# Designing a minibinder for a Haliscomenobacter AIG2 family protein

This site on an AIG2 family protein from Haliscomenobacter poses a mixed chemical problem. It consists mostly of loops, where acidic and basic side chains lie among aromatic rings and exposed backbone. A helical minibinder must cover the nonpolar parts without stranding the polar ones.

Target sequence: MESHLFVYGTLMIGVESRMAGLLQRNSKWLGSACIPGLLYDLGRYPGAQWIPEHPQKVYGQIFLLHDPEFLLVHLDEYEGIDPQFPDAGEYVRKLIPAFLEDENRMVNTWFYHFNQPSKKLKLIESGRYLDYYPQKPAHLDFIRTG

Starting binder: QELIDIYEFLRTFDFRAFRRSFRRKTPGEFSDEDARQLRLMIAFLKAWAAELRASGEREDLALAASVERLIGEYERALAAR

Predicted structure:
Amino acid sequence: MESHLFVYGTLMIGVESRMAGLLQRNSKWLGSACIPGLLYDLGRYPGAQWIPEHPQKVYGQIFLLHDPEFLLVHLDEYEGIDPQFPDAGEYVRKLIPAFLEDENRMVNTWFYHFNQPSKKLKLIESGRYLDYYPQKPAHLDFIRTG
Amino acid sequence: QELIDIYEFLRTFDFRAFRRSFRRKTPGEFSDEDARQLRLMIAFLKAWAAELRASGEREDLALAASVERLIGEYERALAAR
Repeated sequence: MESHLFVYGTLMIGVESRMAGLLQRNSKWLGSACIPGLLYDLGRYPGAQWIPEHPQKVYGQIFLLHDPEFLLVHLDEYEGIDPQFPDAGEYVRKLIPAFLEDENRMVNTWFYHFNQPSKKLKLIESGRYLDYYPQKPAHLDFIRTG
Repeated sequence: QELIDIYEFLRTFDFRAFRRSFRRKTPGEFSDEDARQLRLMIAFLKAWAAELRASGEREDLALAASVERLIGEYERALAAR
């Protein structure tokens, strides 16, 4: 099973959430990374879509999971994935190539792809979670209660 | 005719809480609030499936079929309440 995970939001280093803590205790942070795609504001948290060859990037971090079979079960639940209908959720977990910036290499990673209509969602033009969410009240409420 | 705003639903509905509650209970255990949440989810999924089918793209039609199976699961659970 693939052991690398690309995260772009509430699971990143620097975010004070329970699930970010679980990830950090069960993984090794590898560094800053990006994928081609778009980052959308869902109000309380972001959703990103991987779009191969898109000129814009979504920026995040790659973690190496110590036990992906254990941890991905918990992360899937956090992301609202129903294992009986894994393709019909708000997010779907996909394998995608991500660029690990400091090591200048592509890594195959698990990624939570936003799976709902996006045409009328607000685009976060920088592609960076940290440019948008840290002071937003609805988001702070979400990470404290999640 | 329901006129659900997909984007308002996405901003406000707690998908994680819904998933946990739905899987934890049999239909006979659904409260009135559970049933209300289930009806809202069904309405959202129907609007989404309709949008996917209107696109006509092959992958969107395949996703619409999956969404419709999920709608059926939820409708059966509601009917069994």

All structures and outcomes here are computed predictions, unverified by experiment. Each variant changes the baseline, the best binder so far, and is compared with it.

## Leu70Ile

How does Leu70Ile affect binding to the target?

Result: Unfavourably; predicted binding suffers greatly. Leu70, in binder helix 4, rests against target Phe85, whereas the variant has no reliable placement. Isoleucine branches closer to the backbone and may fit that ring or the helix less well.

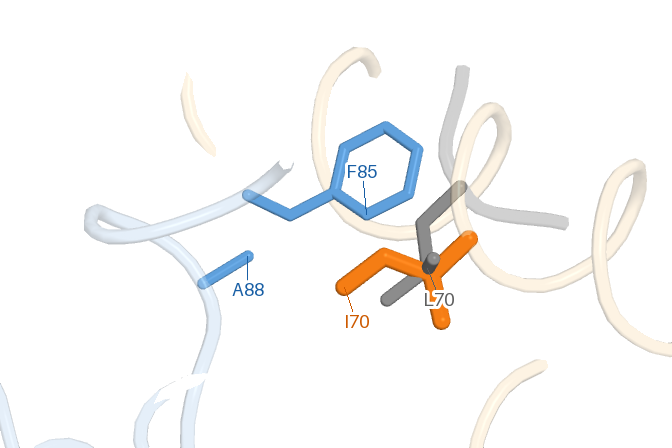
Leu70Ile, with the old side chain gray, the new one orange, and target Phe85 and Ala88 blue. Here and below, any dashes link polar atoms that lie close in one sampled model; the text counts only contacts that most of the models share.

## Thr12Tyr and Arg16Thr

Do Thr12Tyr and Arg16Thr disrupt association with the target?

Result: Yes, modelled association weakens, and the binding geometry becomes uncertain. Binder Thr12 in helix 1 only grazes target Arg44, while binder Arg16 in helix 2 lies against target Tyr78 and Phe142. Losing arginine's reach is a plausible cause, but neither change is isolated.

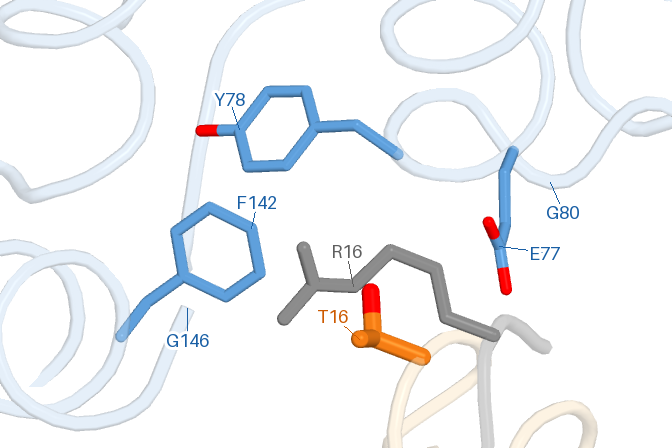
Arg16Thr near target Glu77, Tyr78 and Phe142.

## Tyr7Trp and Arg19Tyr

Can you tell whether Tyr7Trp and Arg19Tyr damage the interface?

Result: Binding likely holds, and the baseline stays. In helix 1, tryptophan covers the same target loop, Pro117 to Leu121, without tyrosine's hydrogen bond to the Lys119 backbone. In helix 2, Tyr19 still meets target Gly80 but loses the salt bridge to Asp82. New contacts, including a hydrogen bond from binder Arg23 to the target Ile81 backbone, may compensate.

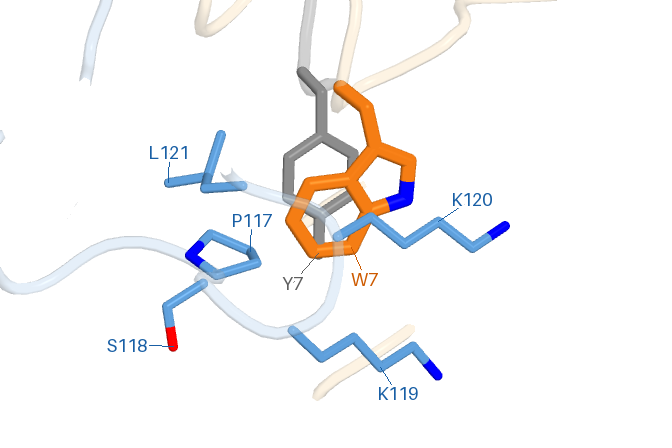
Tyr7Trp beside target Pro117 through Leu121.

## Phe13Trp and Glu51Asp

Do Phe13Trp and Glu51Asp leave affinity intact?

Result: Yes, predicted affinity is about the same, and neither is kept. Binder loop position 13 trades a backbone hydrogen bond with target Arg44 for a faint touch on Tyr45. The shorter Asp51 in helix 3 no longer brushes target Pro117, and binder Tyr7 also sheds contacts. These losses do not explain the unchanged outcome.

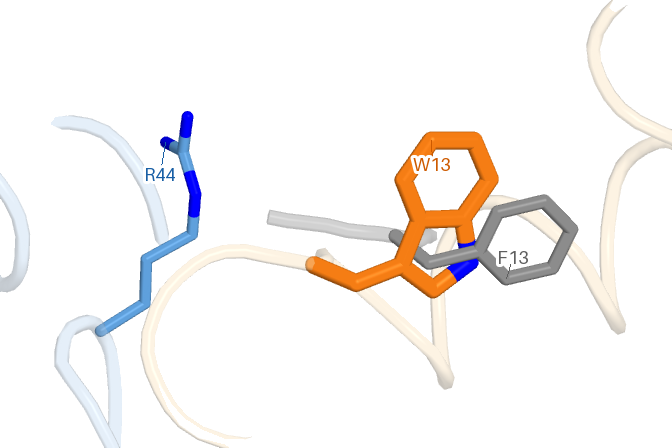
Phe13Trp near target Arg44.

## Asp14Ile and Arg69Ile

What effect do Asp14Ile and Arg69Ile have on binding?

Result: A very unfavourable one; computed binding falls sharply, with no dependable pose. Binder Asp14, in a loop, and Arg69, in helix 4, only skim target Arg44 and Phe85, respectively. Such light contacts hardly explain the loss, though nonpolar side chains may be unsuitable at these margins.

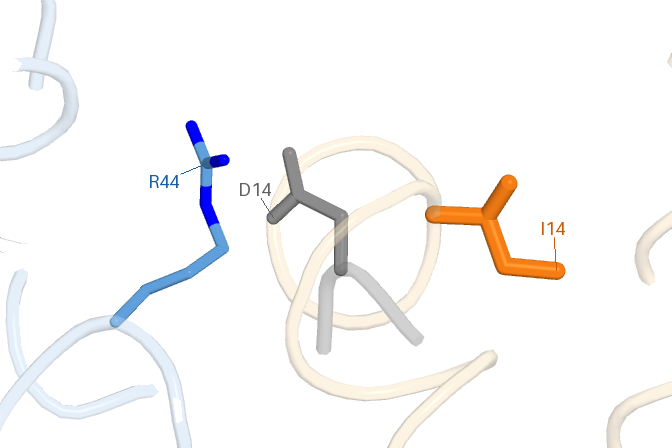
Asp14Ile near target Arg44.

## Arg23Asn and Trp48Lys

Do Arg23Asn and Trp48Lys disrupt association?

Result: Yes, predicted association is severely disrupted, and no convincing complex emerges. Binder Arg23 has no consistent partner, but Trp48 in helix 3 covers target Ala88, Asn115, Gln116 and Pro117. Replacing that broad ring with a flexible, charged chain is the likelier cause, although the pairing leaves this open.

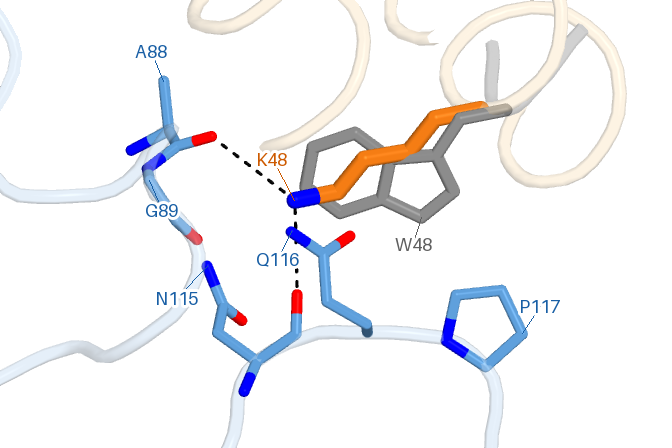
Trp48Lys near target Ala88, Asn115, Gln116 and Pro117.

## Arg11Ile and Ser66Glu

Would you expect Arg11Ile and Ser66Glu to damage the interface?

Result: No, they likely benefit binding greatly, and both enter the baseline. Ile11 in helix 1 keeps the backbone hydrogen bond to target Arg44 and adds nonpolar contact with Leu42. In helix 4, Ser66 hydrogen-bonds to target Asp87; the longer glutamate lies against target Phe85 and Asp87 and bonds to the backbone of Asp87 and Ala88. The added contacts may outweigh having two acids close together, but the credit cannot be divided.

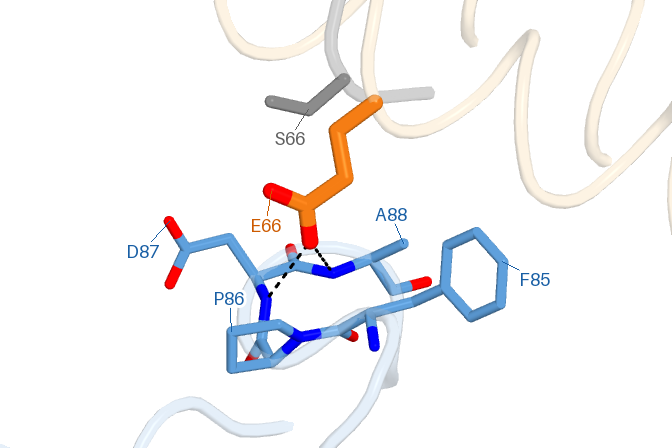
Ser66Glu beside target Phe85, Asp87 and Ala88.

## Leu10Phe

Does Leu10Phe leave affinity intact?

Result: No, predicted affinity drops steeply. Leu10 in helix 1 touches target Gln116, and phenylalanine also reaches Phe114 and Leu121, while binder Tyr7 loses target Ser118. More contact need not mean a better fit: the ring may crowd this spot.

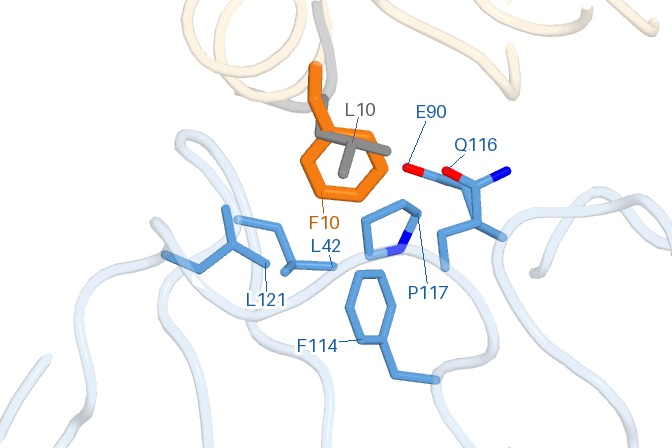
Leu10Phe among target Phe114, Gln116 and Leu121.

## Arg19Asp and Glu51Leu

How would you characterise the effect of Arg19Asp and Glu51Leu?

Result: Unfavourable; modelled binding suffers badly, leaving the pose unresolved. Binder Arg19 forms a salt bridge with target Asp82, and binder Glu51 sits against target Pro117. Aspartate could turn that attraction into repulsion, though the leucine may contribute too.

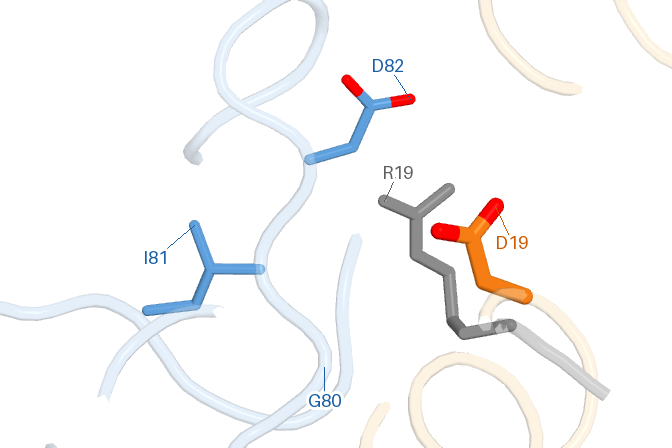
Arg19Asp, overlaid on the baseline pose, near target Gly80, Ile81 and Asp82.

## Phe15Gln

Does Phe15Gln disrupt association?

Result: No, predicted association is promoted, and the change is kept. Gln15 in helix 2 retains phenylalanine's contact with target Glu90 and adds a hydrogen bond to Gln116. An amide probably suits these polar neighbours better than a ring does. Binder Tyr7 and Arg16 also gain hydrogen bonds, to the target's Lys119 backbone and Tyr91 respectively.

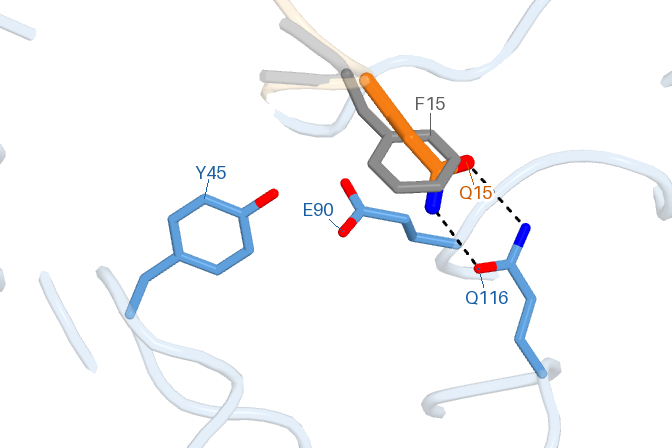
Phe15Gln near target Tyr45, Glu90 and Gln116.

## Arg19Val

Can you say whether Arg19Val damages the interface?

Result: It likely benefits binding, and it joins the baseline. By now, binder Arg19 touches target Gly80 and bonds to the Ala88 backbone, with no salt bridge. Valine nestles against target Gly80 and Asp82, while binder Arg20 gains a bond to the target Glu77 backbone. The compact side chain may let helix 2 settle better, even as binder Glu66 loses some contacts.

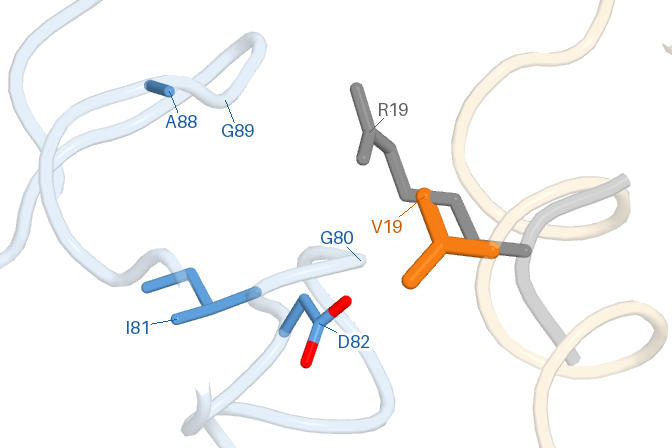
Arg19Val near target Gly80, Asp82 and Ala88.

## Asp14Leu

Is affinity left intact by Asp14Leu?

Result: No, computed affinity drops sharply, and the binder cannot be placed reliably. Binder Asp14 makes only glancing contact with target Arg44 and Tyr45. Its charge may complement that arginine, or it may stabilise the binder loop; leucine would serve poorly in either role.

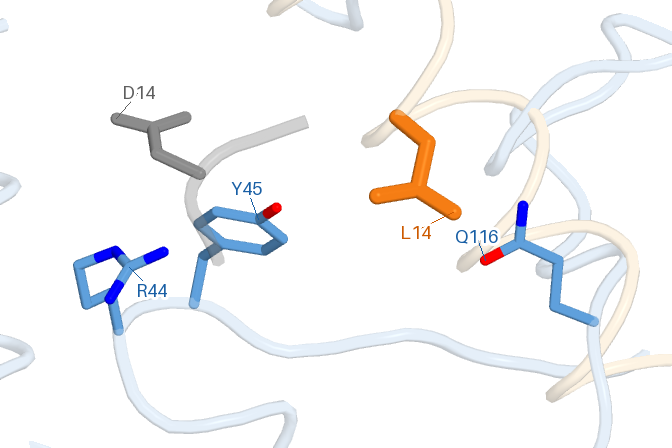
Asp14Leu, overlaid on the baseline pose, near target Arg44 and Tyr45.

## Leu10Arg

What does Leu10Arg do to binding?

Result: Predicted binding suffers heavily, with no clear docking arrangement. Binder Leu10 now sits among target Phe114, Gln116, Pro117 and Leu121. This largely nonpolar pocket probably resists a buried charge and, as with phenylalanine, extra bulk.

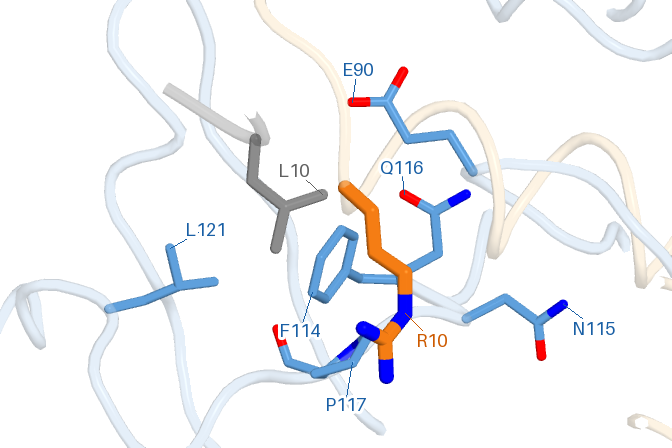
Leu10Arg, overlaid on the baseline pose, among target Phe114, Gln116, Pro117 and Leu121.

## Arg69Lys

Does Arg69Lys disrupt association?

Result: No, modelled association is essentially unaffected, so the baseline stands. Binder Arg69 leans on target Phe85, which lysine scarcely reaches. That contact seems dispensable, at least while the charge remains.

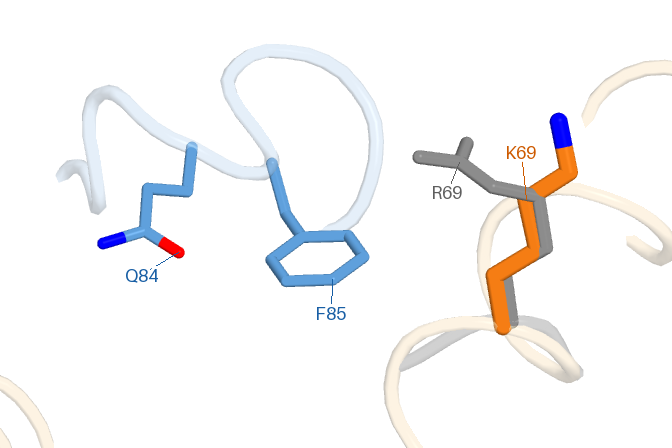
Arg69Lys beside target Gln84 and Phe85.

## Glu73Ile

Would Glu73Ile damage the interface?

Result: No, binding likely holds, though the change is not adopted. Either side chain in helix 4 meets target Phe85, suggesting that this contact relies on carbon atoms more than charge.

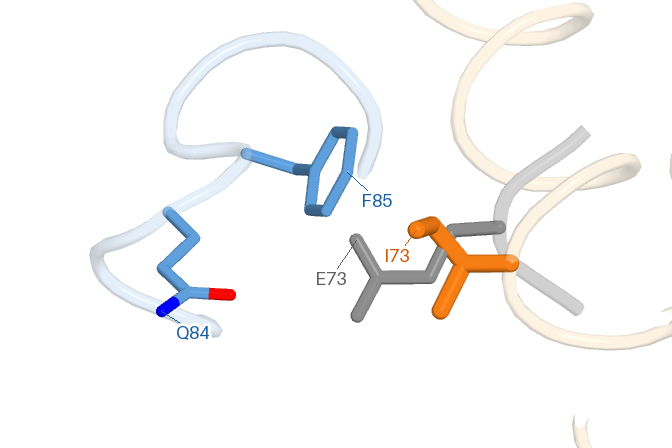
Glu73Ile beside target Gln84 and Phe85.

## Tyr7Phe

Does Tyr7Phe leave affinity intact?

Result: Yes, expected affinity is about level, and tyrosine stays. Phenylalanine keeps contact with target Lys120 and Leu121 but loses Pro117, Ser118 and the Lys119 backbone bond. As with tryptophan, an aromatic ring appears sufficient without the hydroxyl.

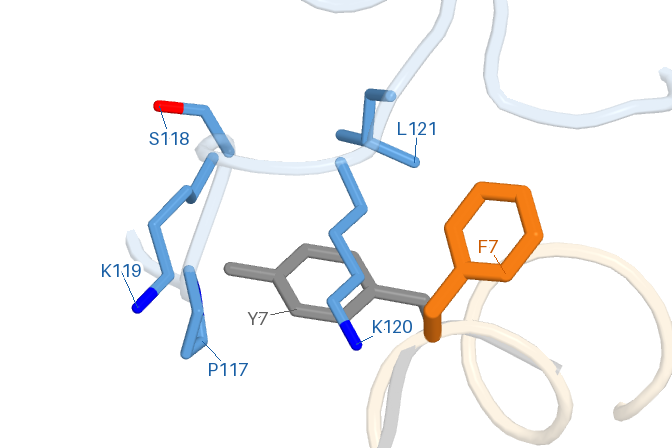
Tyr7Phe beside target Pro117 through Leu121.

## Arg16Tyr

How does Arg16Tyr affect binding?

Result: Very unfavourably; predicted binding is far weaker and the pose uncertain. Binder Arg16 lies against target Tyr45, Gly80 and Phe142, forms a salt bridge with Glu79, and hydrogen-bonds to Tyr91 and the Tyr78 backbone. Neutral, rigid tyrosine presumably cannot reproduce this network, in keeping with the earlier threonine variant.

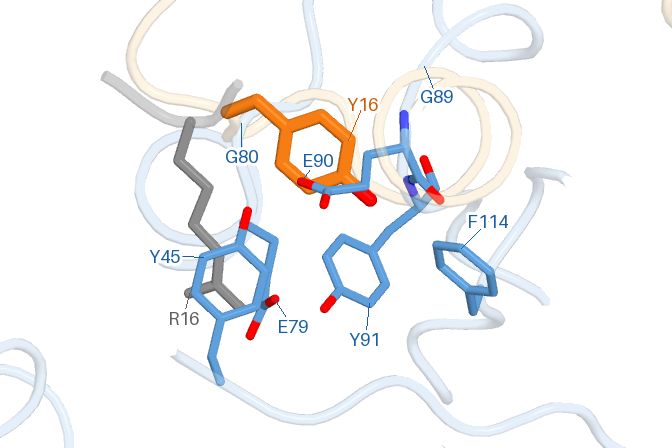
Arg16Tyr, overlaid on the baseline pose, near target Tyr45, Glu79 and Tyr91.

## What this target wants

The best design carries Arg11Ile, Phe15Gln, Arg19Val and Ser66Glu. Its predicted binding is far better than the starting binder's, and its interface is confidently modelled.

Final binder: QELIDIYEFLITFDQRAFVRSFRRKTPGEFSDEDARQLRLMIAFLKAWAAELRASGEREDLALAAEVERLIGEYERALAAR

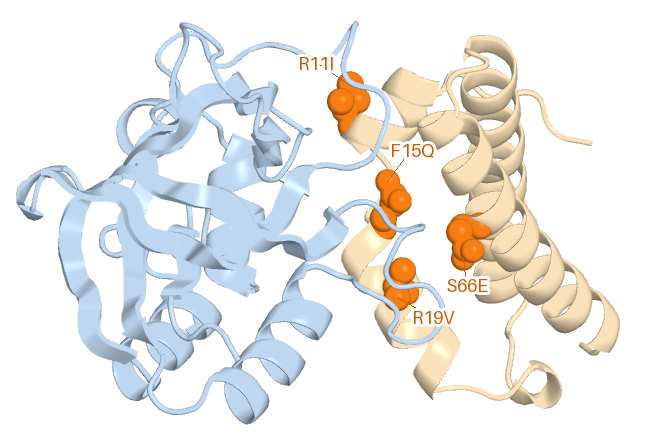
The final complex, with the target pale blue, the binder pale orange, and side chains that differ from the start as orange spheres.

The predictions favor a binder that meets the target's Phe114 to Leu121 stretch with an aromatic residue at 7, leucine at 10 and probably tryptophan at 48, while its Leu70 rests on target Phe85. Helix 2 does best with glutamine at 15, arginine at 16 and compact valine at 19. Isoleucine at 11 and glutamate at 66 are favored as a pair.

Binder positions 69 and 73 tolerate lysine and isoleucine, respectively. The predictions argue against extra bulk or charge at 10, an aliphatic residue at 14, replacing Arg16, isoleucine at 70 and, less certainly, an acid at 19 facing target Asp82.